Fitting a helical minibinder to a tetratricopeptide repeat protein

The site on this target, a tetratricopeptide repeat protein from Bacteroidota, poses a problem of mixed chemistry. Its largely helical surface presents a hydrophobic stretch, a region where a tyrosine lies among acidic and polar side chains, and a patch bearing histidine and glutamate. A binder must cover the nonpolar groups while leaving the polar ones either a partner or access to water.

Target sequence: MKSSIQILALTALQLMFIHSFAQDWQYYDSLSVQNQLNNEWDAAIENAEKALQLVEEKFGVNDTTYANACYVLGLIYRKIGDYKLAKEYYSKTKVIRENLLGKENHSYAEICNGLALLN

Starting minibinder, 68 residues: SEEEEKSLKEQLKAAYKGLGAVYENGMKLAESGEATPETVKKAEELFEKYSAEIASLRDQLAAVRAAQ

The two are predicted to dock like this:
């Protein structure tokens, strides 16, 4: 029989593990990719939006990780044919990448090419 | 090139699959009561490994796309 201290330690470790994952934007990012691979587009959007929310809370909107989360949503909407929302998220991505990385950066060029393909 | 972009996409897909597996295994261990400090530490190490790999692959992919 495990001691009361051992049981409490195991329970605390389980809660830390679950709590850490539930607050991790990368968890929802990975779920969104899995949804996309399985053609589960509603779930992909829901998880990508949760990832974006957590990234904003952790890093703010003036951050390349936030821009990347916007880009992911833009890619999803483009894939399902919602080009209005795809352009909206790509435009957010472009502004942030321009401000933080500059017009000579390849990530800025990537989003410019993506916007061009939507038009 | 198109071949280079395709290769980077496949590597990125594999890295995301690896990251997903870290979460799935960790949650399974936690739910079964089999999580230990060692398994948590290993999960954190794998998480950091895949996260860094994903960031690097996304940057490389952006560079390939920009060159086209």
């Amino acid at each position: 029989m495990k001691s009361s201290i051992q049981i409490l330690a195991l329970t605390a470790l389980q809660l830390m593990f679950i709590h850490s994952f539930a607050q991790d934007w990368q968890y929802y990012d990975s779920l969104s990719v899995q949804n996309q691979l399985n053609n589960e587009w509603d779930a992909a959007i829901e998880n990508a939006e949760k990832a974006l929310q957590l990234v904003e809370e952790k890093f703010g909107v003036n951050d390349t990780t936030y821009a990347n989360a916007c880009y992911v949503l833009g890619l999803i909407y483009r894939k399902i044919g919602d080009y209005k929302l795809a352009k909206e998220y790509y435009s957010k991505t472009k502004v942030i990448r321009e401000n933080l990385l500059g017009k000579e950066n390849h990530s800025y060029a990537e989003i410019c090419n993506g916007l061009a393909l939507l038009n | 090139s198109e071949e280079e972009e395709k290769s980077l996409k496949e590597q990125l897909k594999a890295a995301y699959k690896g990251l997903g597996a870290v979460y799935e295994n960790g949650m399974k261990l936690a739910e079964s009561g089999e999580a230990t400090p060692e398994t948590v530490k290993k999960a954190e190490e794998l998480f950091e490994k895949y996260s860094a790999e994903i960031a690097s692959l996304r940057d490389q992919l952006a560079a390939v796309r920009a060159a086209q």

All structures and effects on binding here are computed rather than measured, each outcome reflecting how a structure prediction model judges the interface.

Target residues are always identified as such; all others belong to the binder. At the start, helix 1 lays Tyr16 against target Asp29, Ser30 and Val33, and Tyr23 against target Phe21, Gln26 and Tyr27. Helix 2 stretches from target Leu13 and Phe17 to target His106 and Glu110. Each trial alters the best design so far, called the parent, and is compared with it.

Trial 1. Following Lys13Tyr, predicted binding to the target is reduced. In the parent, this helix 1 lysine rests against target Leu37; with tyrosine, the binder cannot be placed with confidence. A flexible, charged chain may suit the position better than a rigid ring. Lys13 stays.

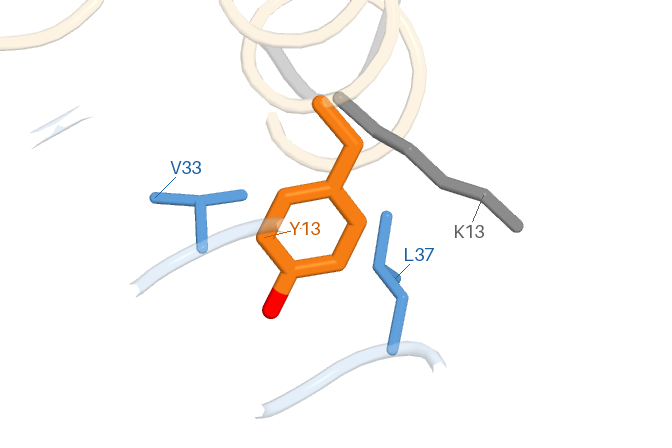
Lys13Tyr is laid onto the parent's pose, with the old side chain in gray, the new one in orange, and target Val33 and Leu37 in blue. The close-ups each come from a single predicted structure, whose polar contacts are dashed; the text follows the consensus of the predictions, so the two can differ.

Trial 2. Carrying Leu19Tyr, the binder is expected to attach more firmly. The leucine, on helix 1, only grazes target Gln26 and Ser30, whereas tyrosine packs against target Gln26 and Tyr27 and hydrogen-bonds to the backbone of target Gln23. A ring tipped with a hydroxyl plausibly suits this partly aromatic, partly polar surface. The pose also shifts: Glu24 gains a hydrogen bond to target Tyr27 and Ala43 meets target Phe21, while Tyr16 and Tyr23 give up hydrogen bonds to target Asp29 and the target Tyr27 backbone, respectively. This variant becomes the parent.

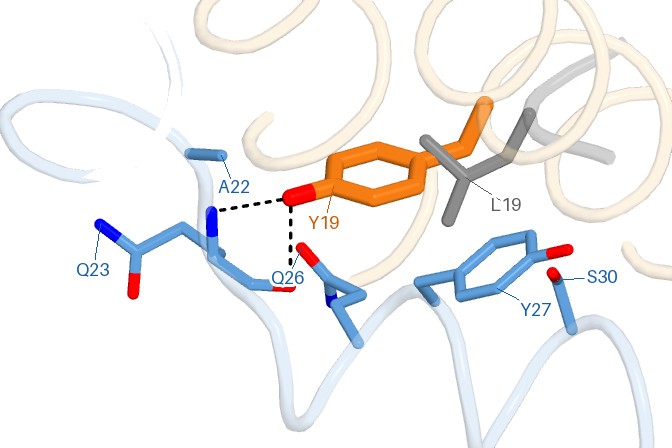
Leu19Tyr is shown with target Ala22, Gln23, Gln26, Tyr27 and Ser30.

Trial 3. Against the parent, Glu24Lys with Arg65Lys likely loses on predicted binding, and by a wide margin. Glu24, on helix 1, lies against target Tyr27 and hydrogen-bonds to it. Arg65, on helix 2, forms a salt bridge with target Glu110 and hydrogen bonds with target Tyr71 and Asn113. The variant has no dependable pose. One change reverses a charge and the other removes arginine's branched hydrogen-bonding group, so either could be responsible. Neither is kept.

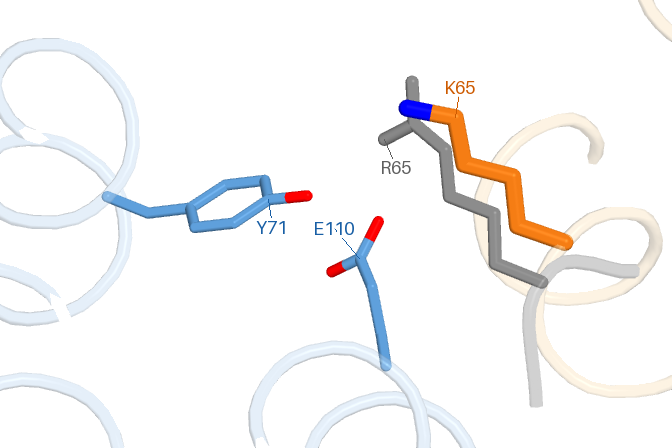
Arg65Lys is shown beside target Tyr71 and Glu110.

Trial 4. The variant with Tyr23Phe and Ala30Glu shows greatly reduced binding in the prediction. On the parent's helix 1, Tyr23 contacts target Asp24 and Tyr27, and Ala30 contacts target Gln14. The variant's placement is uncertain. Losing the hydroxyl near an aspartate could be costly, as could bringing a carboxylate toward the target's hydrophobic stretch, but the trial cannot separate these effects. Both changes are dropped.

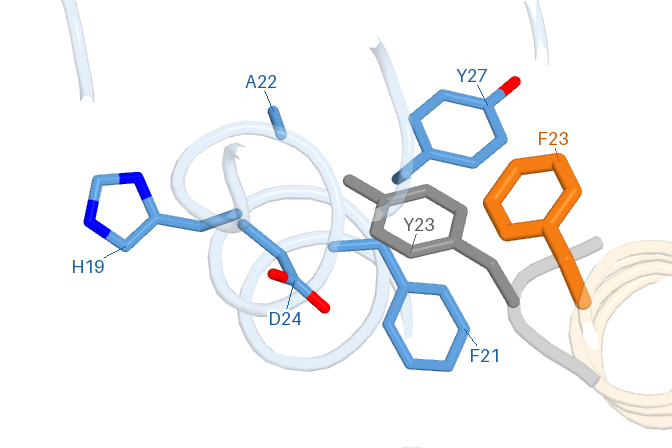
Tyr23Phe appears among target His19, Phe21, Ala22, Asp24 and Tyr27.

Trial 5. With Tyr16Phe and Ala62His, the design is a far weaker predicted binder than the parent. Tyr16 on helix 1 covers target Asp29, Ser30 and Val33, while Ala62 on helix 2 sits against target Glu110. No reliable arrangement emerges for the variant. The hydroxyl may matter beside polar neighbors, or histidine may be too bulky for the alanine's place. The parent stands.

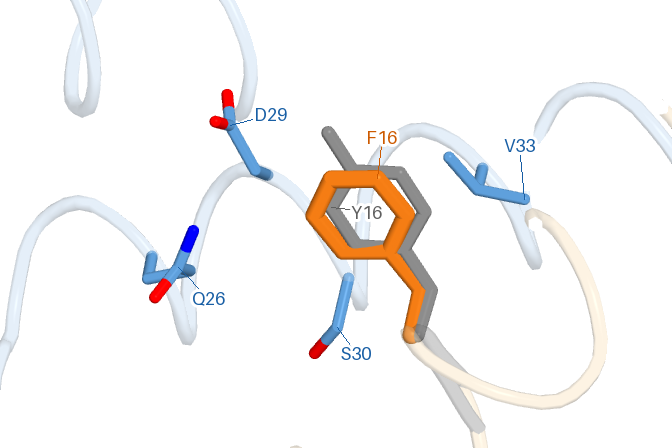
Tyr16Phe is laid onto the parent's pose near target Gln26, Asp29, Ser30 and Val33.

Trial 6. In essence, Glu24Ile pushes computed binding sharply downward. Glutamate offers target Tyr27 both packing and a hydrogen bond, and isoleucine's side chain could supply only the packing. The loss of the polar interaction is a reasonable explanation, although the variant's pose is too uncertain to confirm it. Glu24 is retained.

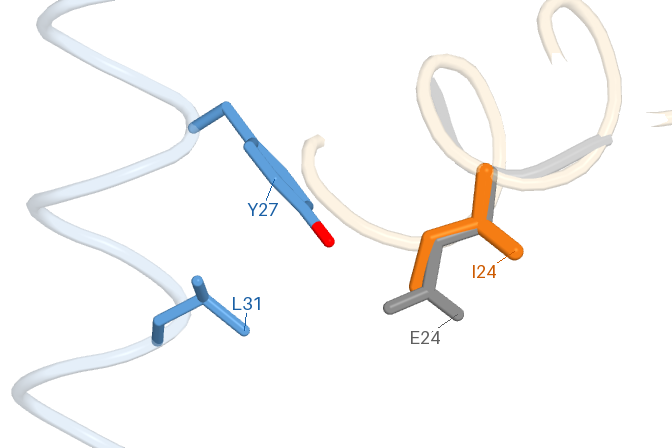
Glu24Ile is laid onto the parent's pose beside target Tyr27 and Leu31.

Trial 7. Following Glu24Pro, modelled binding is greatly reduced. Again the group that hydrogen-bonds to target Tyr27 is removed, and the binder finds no convincing placement. Proline also lacks the backbone amide hydrogen that a helix uses, so it may distort helix 1. Since isoleucine fares badly too, distortion need not be the whole cause. The change is discarded.

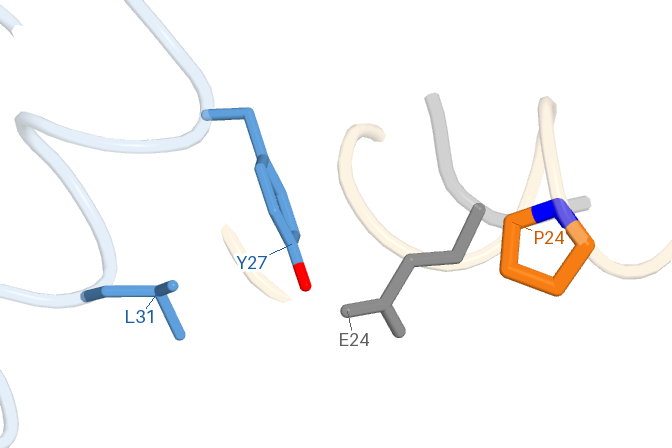
Glu24Pro is shown with target Tyr27 and Leu31.

Trial 8. Carrying Ala30Arg, the binder is predicted to attach less firmly. Alanine sits against target Gln14, but the much longer arginine hardly engages it, and Ala43 loses its contact with target Phe21. This part of helix 1 seems to prefer a small, uncharged residue, a reading also compatible with trial 4. Ala30 stays.

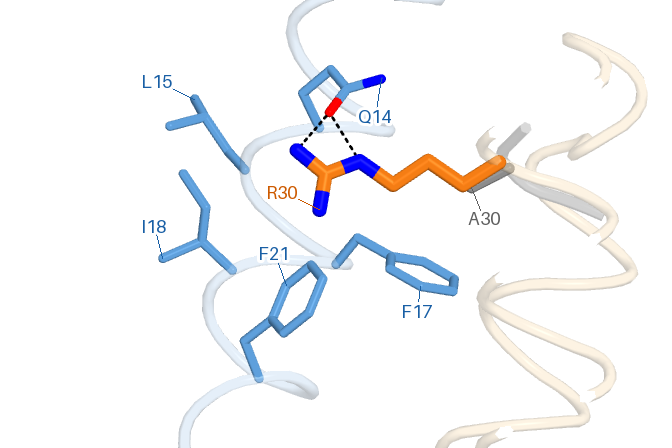
Ala30Arg appears with target Gln14, Leu15, Phe17, Ile18 and Phe21.

Trial 9. Against the parent, Gly20Leu with Glu31Lys likely wins on predicted binding. Both lie on helix 1. Glycine scarcely reaches target Tyr27 and Ser30, whereas leucine packs against these and target Leu31 and Gln34. Position 31 makes no consistent contact before or after, so the filling of empty space by leucine is the more evident explanation, though neither change is tested alone. As the pose shifts, Tyr19 moves its hydrogen bond to target Asp24, Tyr16 regains its bond to target Asp29, and Arg58 forms a salt bridge with that same aspartate. Glu24 leaves target Tyr27. Both changes are carried forward.

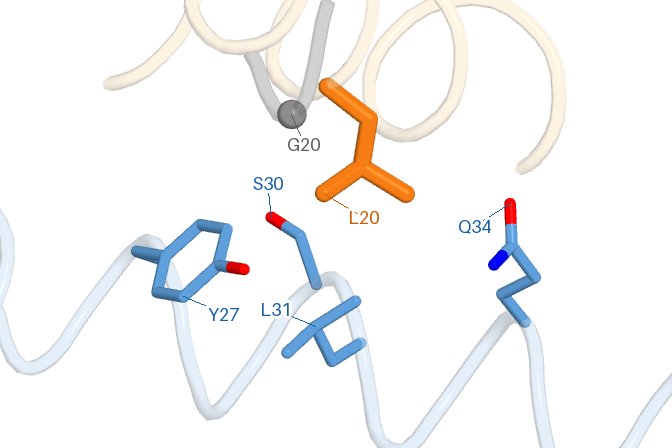
Gly20Leu is shown among target Tyr27, Ser30, Leu31 and Gln34.

Trial 10. The Tyr23Met variant shows reduced binding in the model. Tyrosine lies against target Phe21 and Tyr27; methionine keeps these neighbors and adds target Asp24. Elsewhere, Ala30 replaces Met27 against target Ile18, Ser51 gains a hydrogen bond to target Gln26, and Tyr19 parts from target Tyr27. The exchange is mixed, but a ring may fit the aromatic neighbors better than a flexible chain does. Tyr23 is kept.

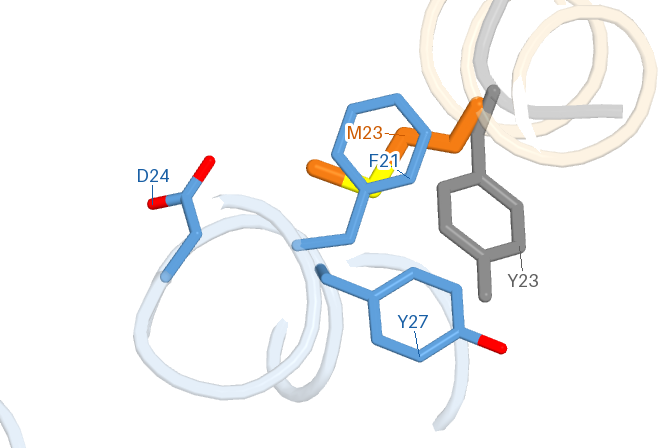
Tyr23Met is shown beside target Phe21, Asp24 and Tyr27.

Trial 11. With Tyr19Lys, the design is a weaker predicted binder than the parent. Tyrosine hydrogen-bonds to target Asp24 and spans target Gln26 and Tyr27, while lysine confines its packing and hydrogen bonding to target Gln26. Tyr23 and Ser51 gain contacts, but Met27 and Phe47 lose theirs with target Ile18 and Phe21, respectively. As in trial 2, the broad ring and its hydroxyl appear to serve better than an aliphatic chain. Tyr19 remains.

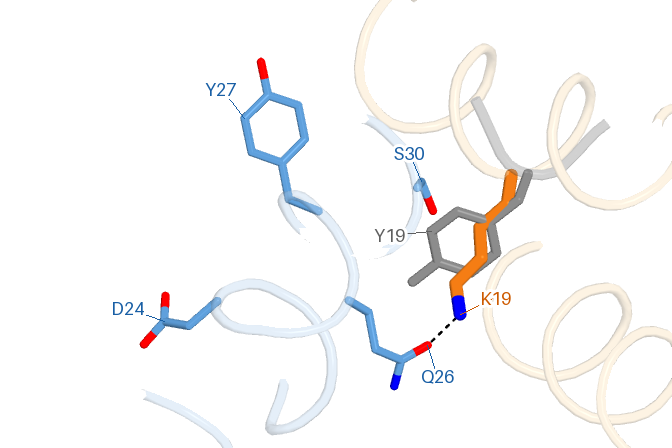
Tyr19Lys appears with target Asp24, Gln26, Tyr27 and Ser30.

Trial 12. Put simply, Lys13Tyr, now made in the current parent, moves predicted binding downward. Lysine touches target Leu37, whereas tyrosine meets target Ser30, Leu31 and Gln34 with the binder in a different pose. Leu20 covers that surface in the parent, so the new contacts probably come at the expense of a better arrangement. The change is set aside.

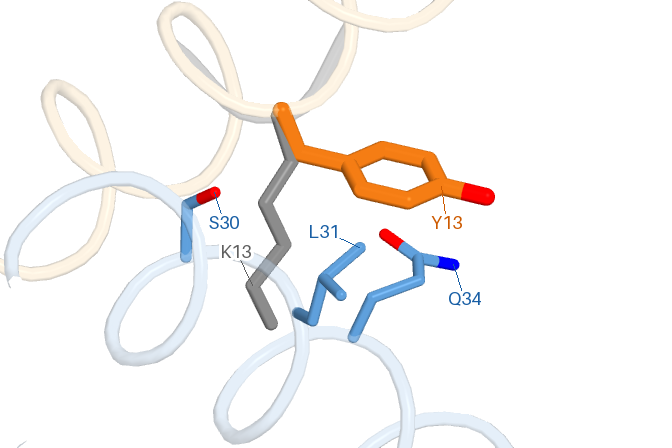
Lys13Tyr is shown near target Ser30, Leu31 and Gln34, with the parent laid onto the new pose.

Trial 13. Following Ala63Asp, computed binding falls steeply. Alanine on helix 2 rests against target His106, and aspartate preserves this contact while adding a hydrogen bond to it. The contacts therefore do not explain the loss. One possibility is that stripping water from the carboxylate costs more than the bond repays. Ala63 stays.

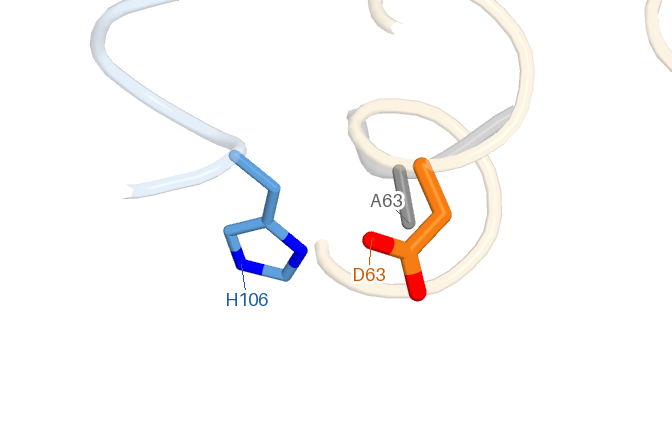
Ala63Asp is shown beside target His106.

Trial 14. Carrying Ile54Leu, the binder is expected to attach far less firmly. Isoleucine on helix 2 only brushes target Gln26 and Ser30, and leucine only brushes target Gln26. Such marginal contacts cannot account for so large an effect, though the altered branching might disturb packing within the binder. The parent is unchanged.

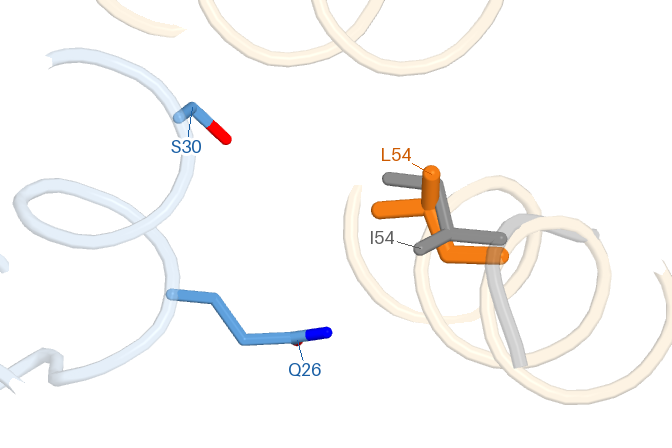
Ile54Leu appears with target Gln26 and Ser30.

Trial 15. Against the parent, Asp59Lys likely loses heavily on modelled binding. This helix 2 aspartate is hydrogen-bonded to target His106, with backbone as well as side-chain involvement. Lysine replaces a short, negative acceptor with a long, positive donor, and no trustworthy pose results. The histidine may need an acceptor at this distance. Asp59 is retained.

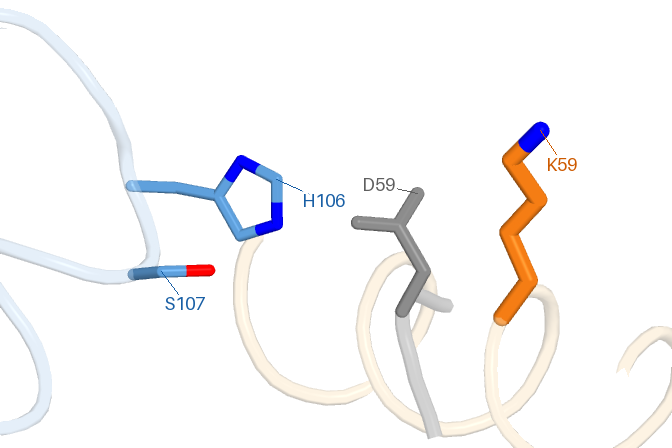
Asp59Lys is shown with target His106 and Ser107.

Trial 16. The Arg58Met variant shows much poorer predicted binding. In the parent, Arg58 reaches from helix 2 to form a salt bridge with target Asp29. Methionine retains a long side chain but has no charge, and the complex is no longer modelled with confidence. The charge pair thus seems important in this parent, which keeps Arg58.

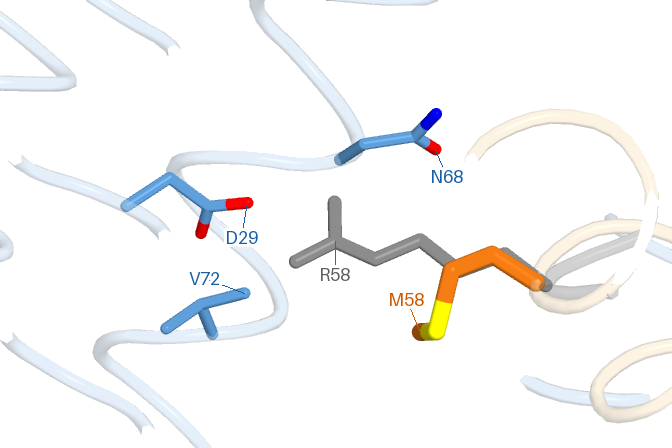
Arg58Met is laid onto the parent's pose near target Asp29, Asn68 and Val72.

Trial 17. With Phe47Leu, the design is a far stronger predicted binder than the parent. Phenylalanine on helix 2 presses against target Phe21, while the smaller leucine only skims target Phe21 and Asp24. The gains appear on helix 1: Tyr19 and Tyr23 both pack against target Asp24, and Tyr23 hydrogen-bonds to the backbone of target Phe21. Removing bulk may let the tyrosines settle closer. This apparently outweighs losing the Tyr16 hydrogen bond to target Asp29 and the contacts of Ala30 with target Gln14 and Ala66 with target Ala109. The variant becomes the parent.

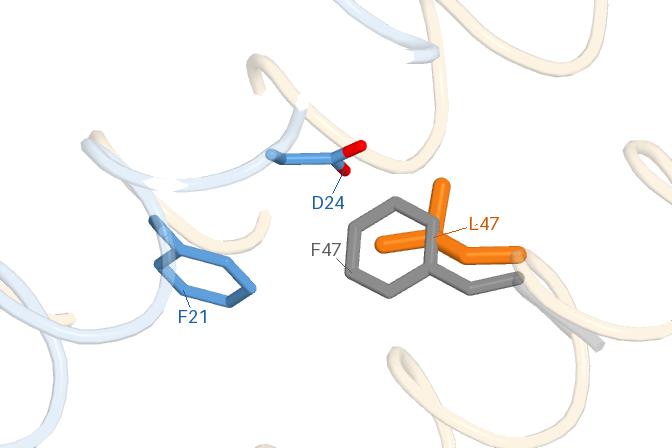
Phe47Leu is shown beside target Phe21 and Asp24.

Trial 18. In effect, Val40Ile leaves predicted binding about where it is. Valine on helix 2 contacts target Phe17, and isoleucine reaches target Leu13 as well. This hydrophobic patch seems to accept either branched side chain, with no clear reward for the extra carbon. Val40 stays.

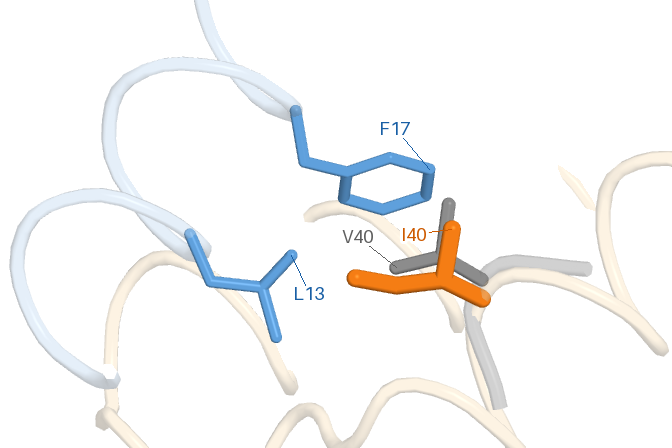
Val40Ile appears with target Leu13 and Phe17.

Trial 19. Following Lys13Arg, computed binding is essentially unaltered. Arginine rests against target Leu37 as lysine does. Both offer a flexible hydrocarbon stem ending in a positive charge, which may explain why this exchange is tolerated and tyrosine is not. The parent keeps Lys13.

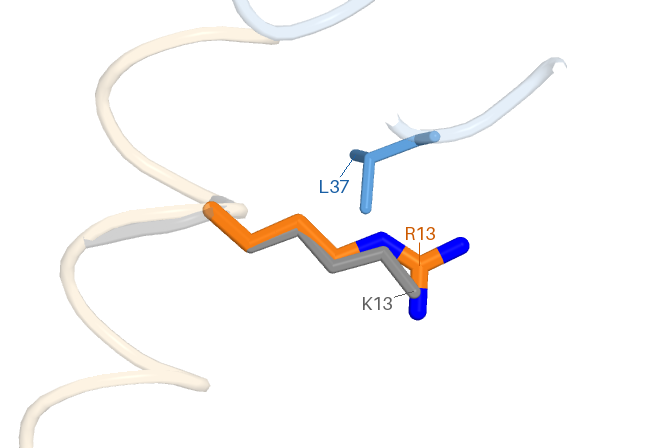
Lys13Arg is shown beside target Leu37.

The best design overall comes from trial 17 and carries Leu19Tyr, Gly20Leu, Glu31Lys and Phe47Leu. It is predicted to bind far better than the starting design, and its interface is modelled with confidence.

Final sequence: SEEEEKSLKEQLKAAYKGYLAVYENGMKLAKSGEATPETVKKAEELLEKYSAEIASLRDQLAAVRAAQ

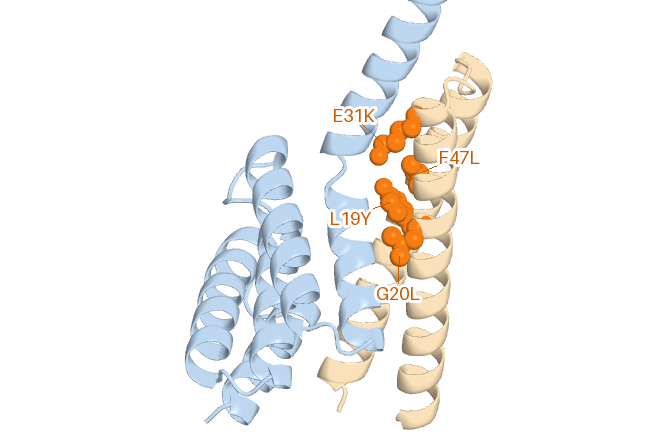
The whole final complex is shown with the target in pale blue, the binder in pale orange, and the side chains that differ from the start as orange spheres.

The predictions favor a binder whose first helix gathers large side chains around target Tyr27. Tyrosines at 19 and 23 combine packing with hydrogen bonds to target Asp24 and the target Phe21 backbone, respectively. Leucine at 20, introduced together with Lys31, covers the surface toward target Leu31 and Gln34. To one side, Tyr16 meets target Ser30 and Val33, and lysine or arginine at 13 meets target Leu37. To the other, Met27, Ala30 and Lys31 all lie against target Ile18 in the final model.

On helix 2, the predictions favor valine or isoleucine at 40 against target Phe17, and leucine over phenylalanine at 47. Target His106 is best served by aspartate at 59 and a small, neutral residue at 63, while Ala62 and the positive Arg65 meet target Glu110. Glu24, Ile54 and Arg58 are not among the final model's steady contacts, yet replacing each in an earlier parent sharply lowers predicted binding, so they are worth preserving.

The predictions disfavor tyrosine at 13, nonaromatic replacements at 19 and 23, added charge at 30 or 63, and charge reversal at 59. The case for Tyr16, Ala62 and Arg65 is less direct, since each is altered only alongside another residue. Overall, this target appears to reward side chains sized to let their neighbors fit, and an added contact alone is no assurance of better predicted binding.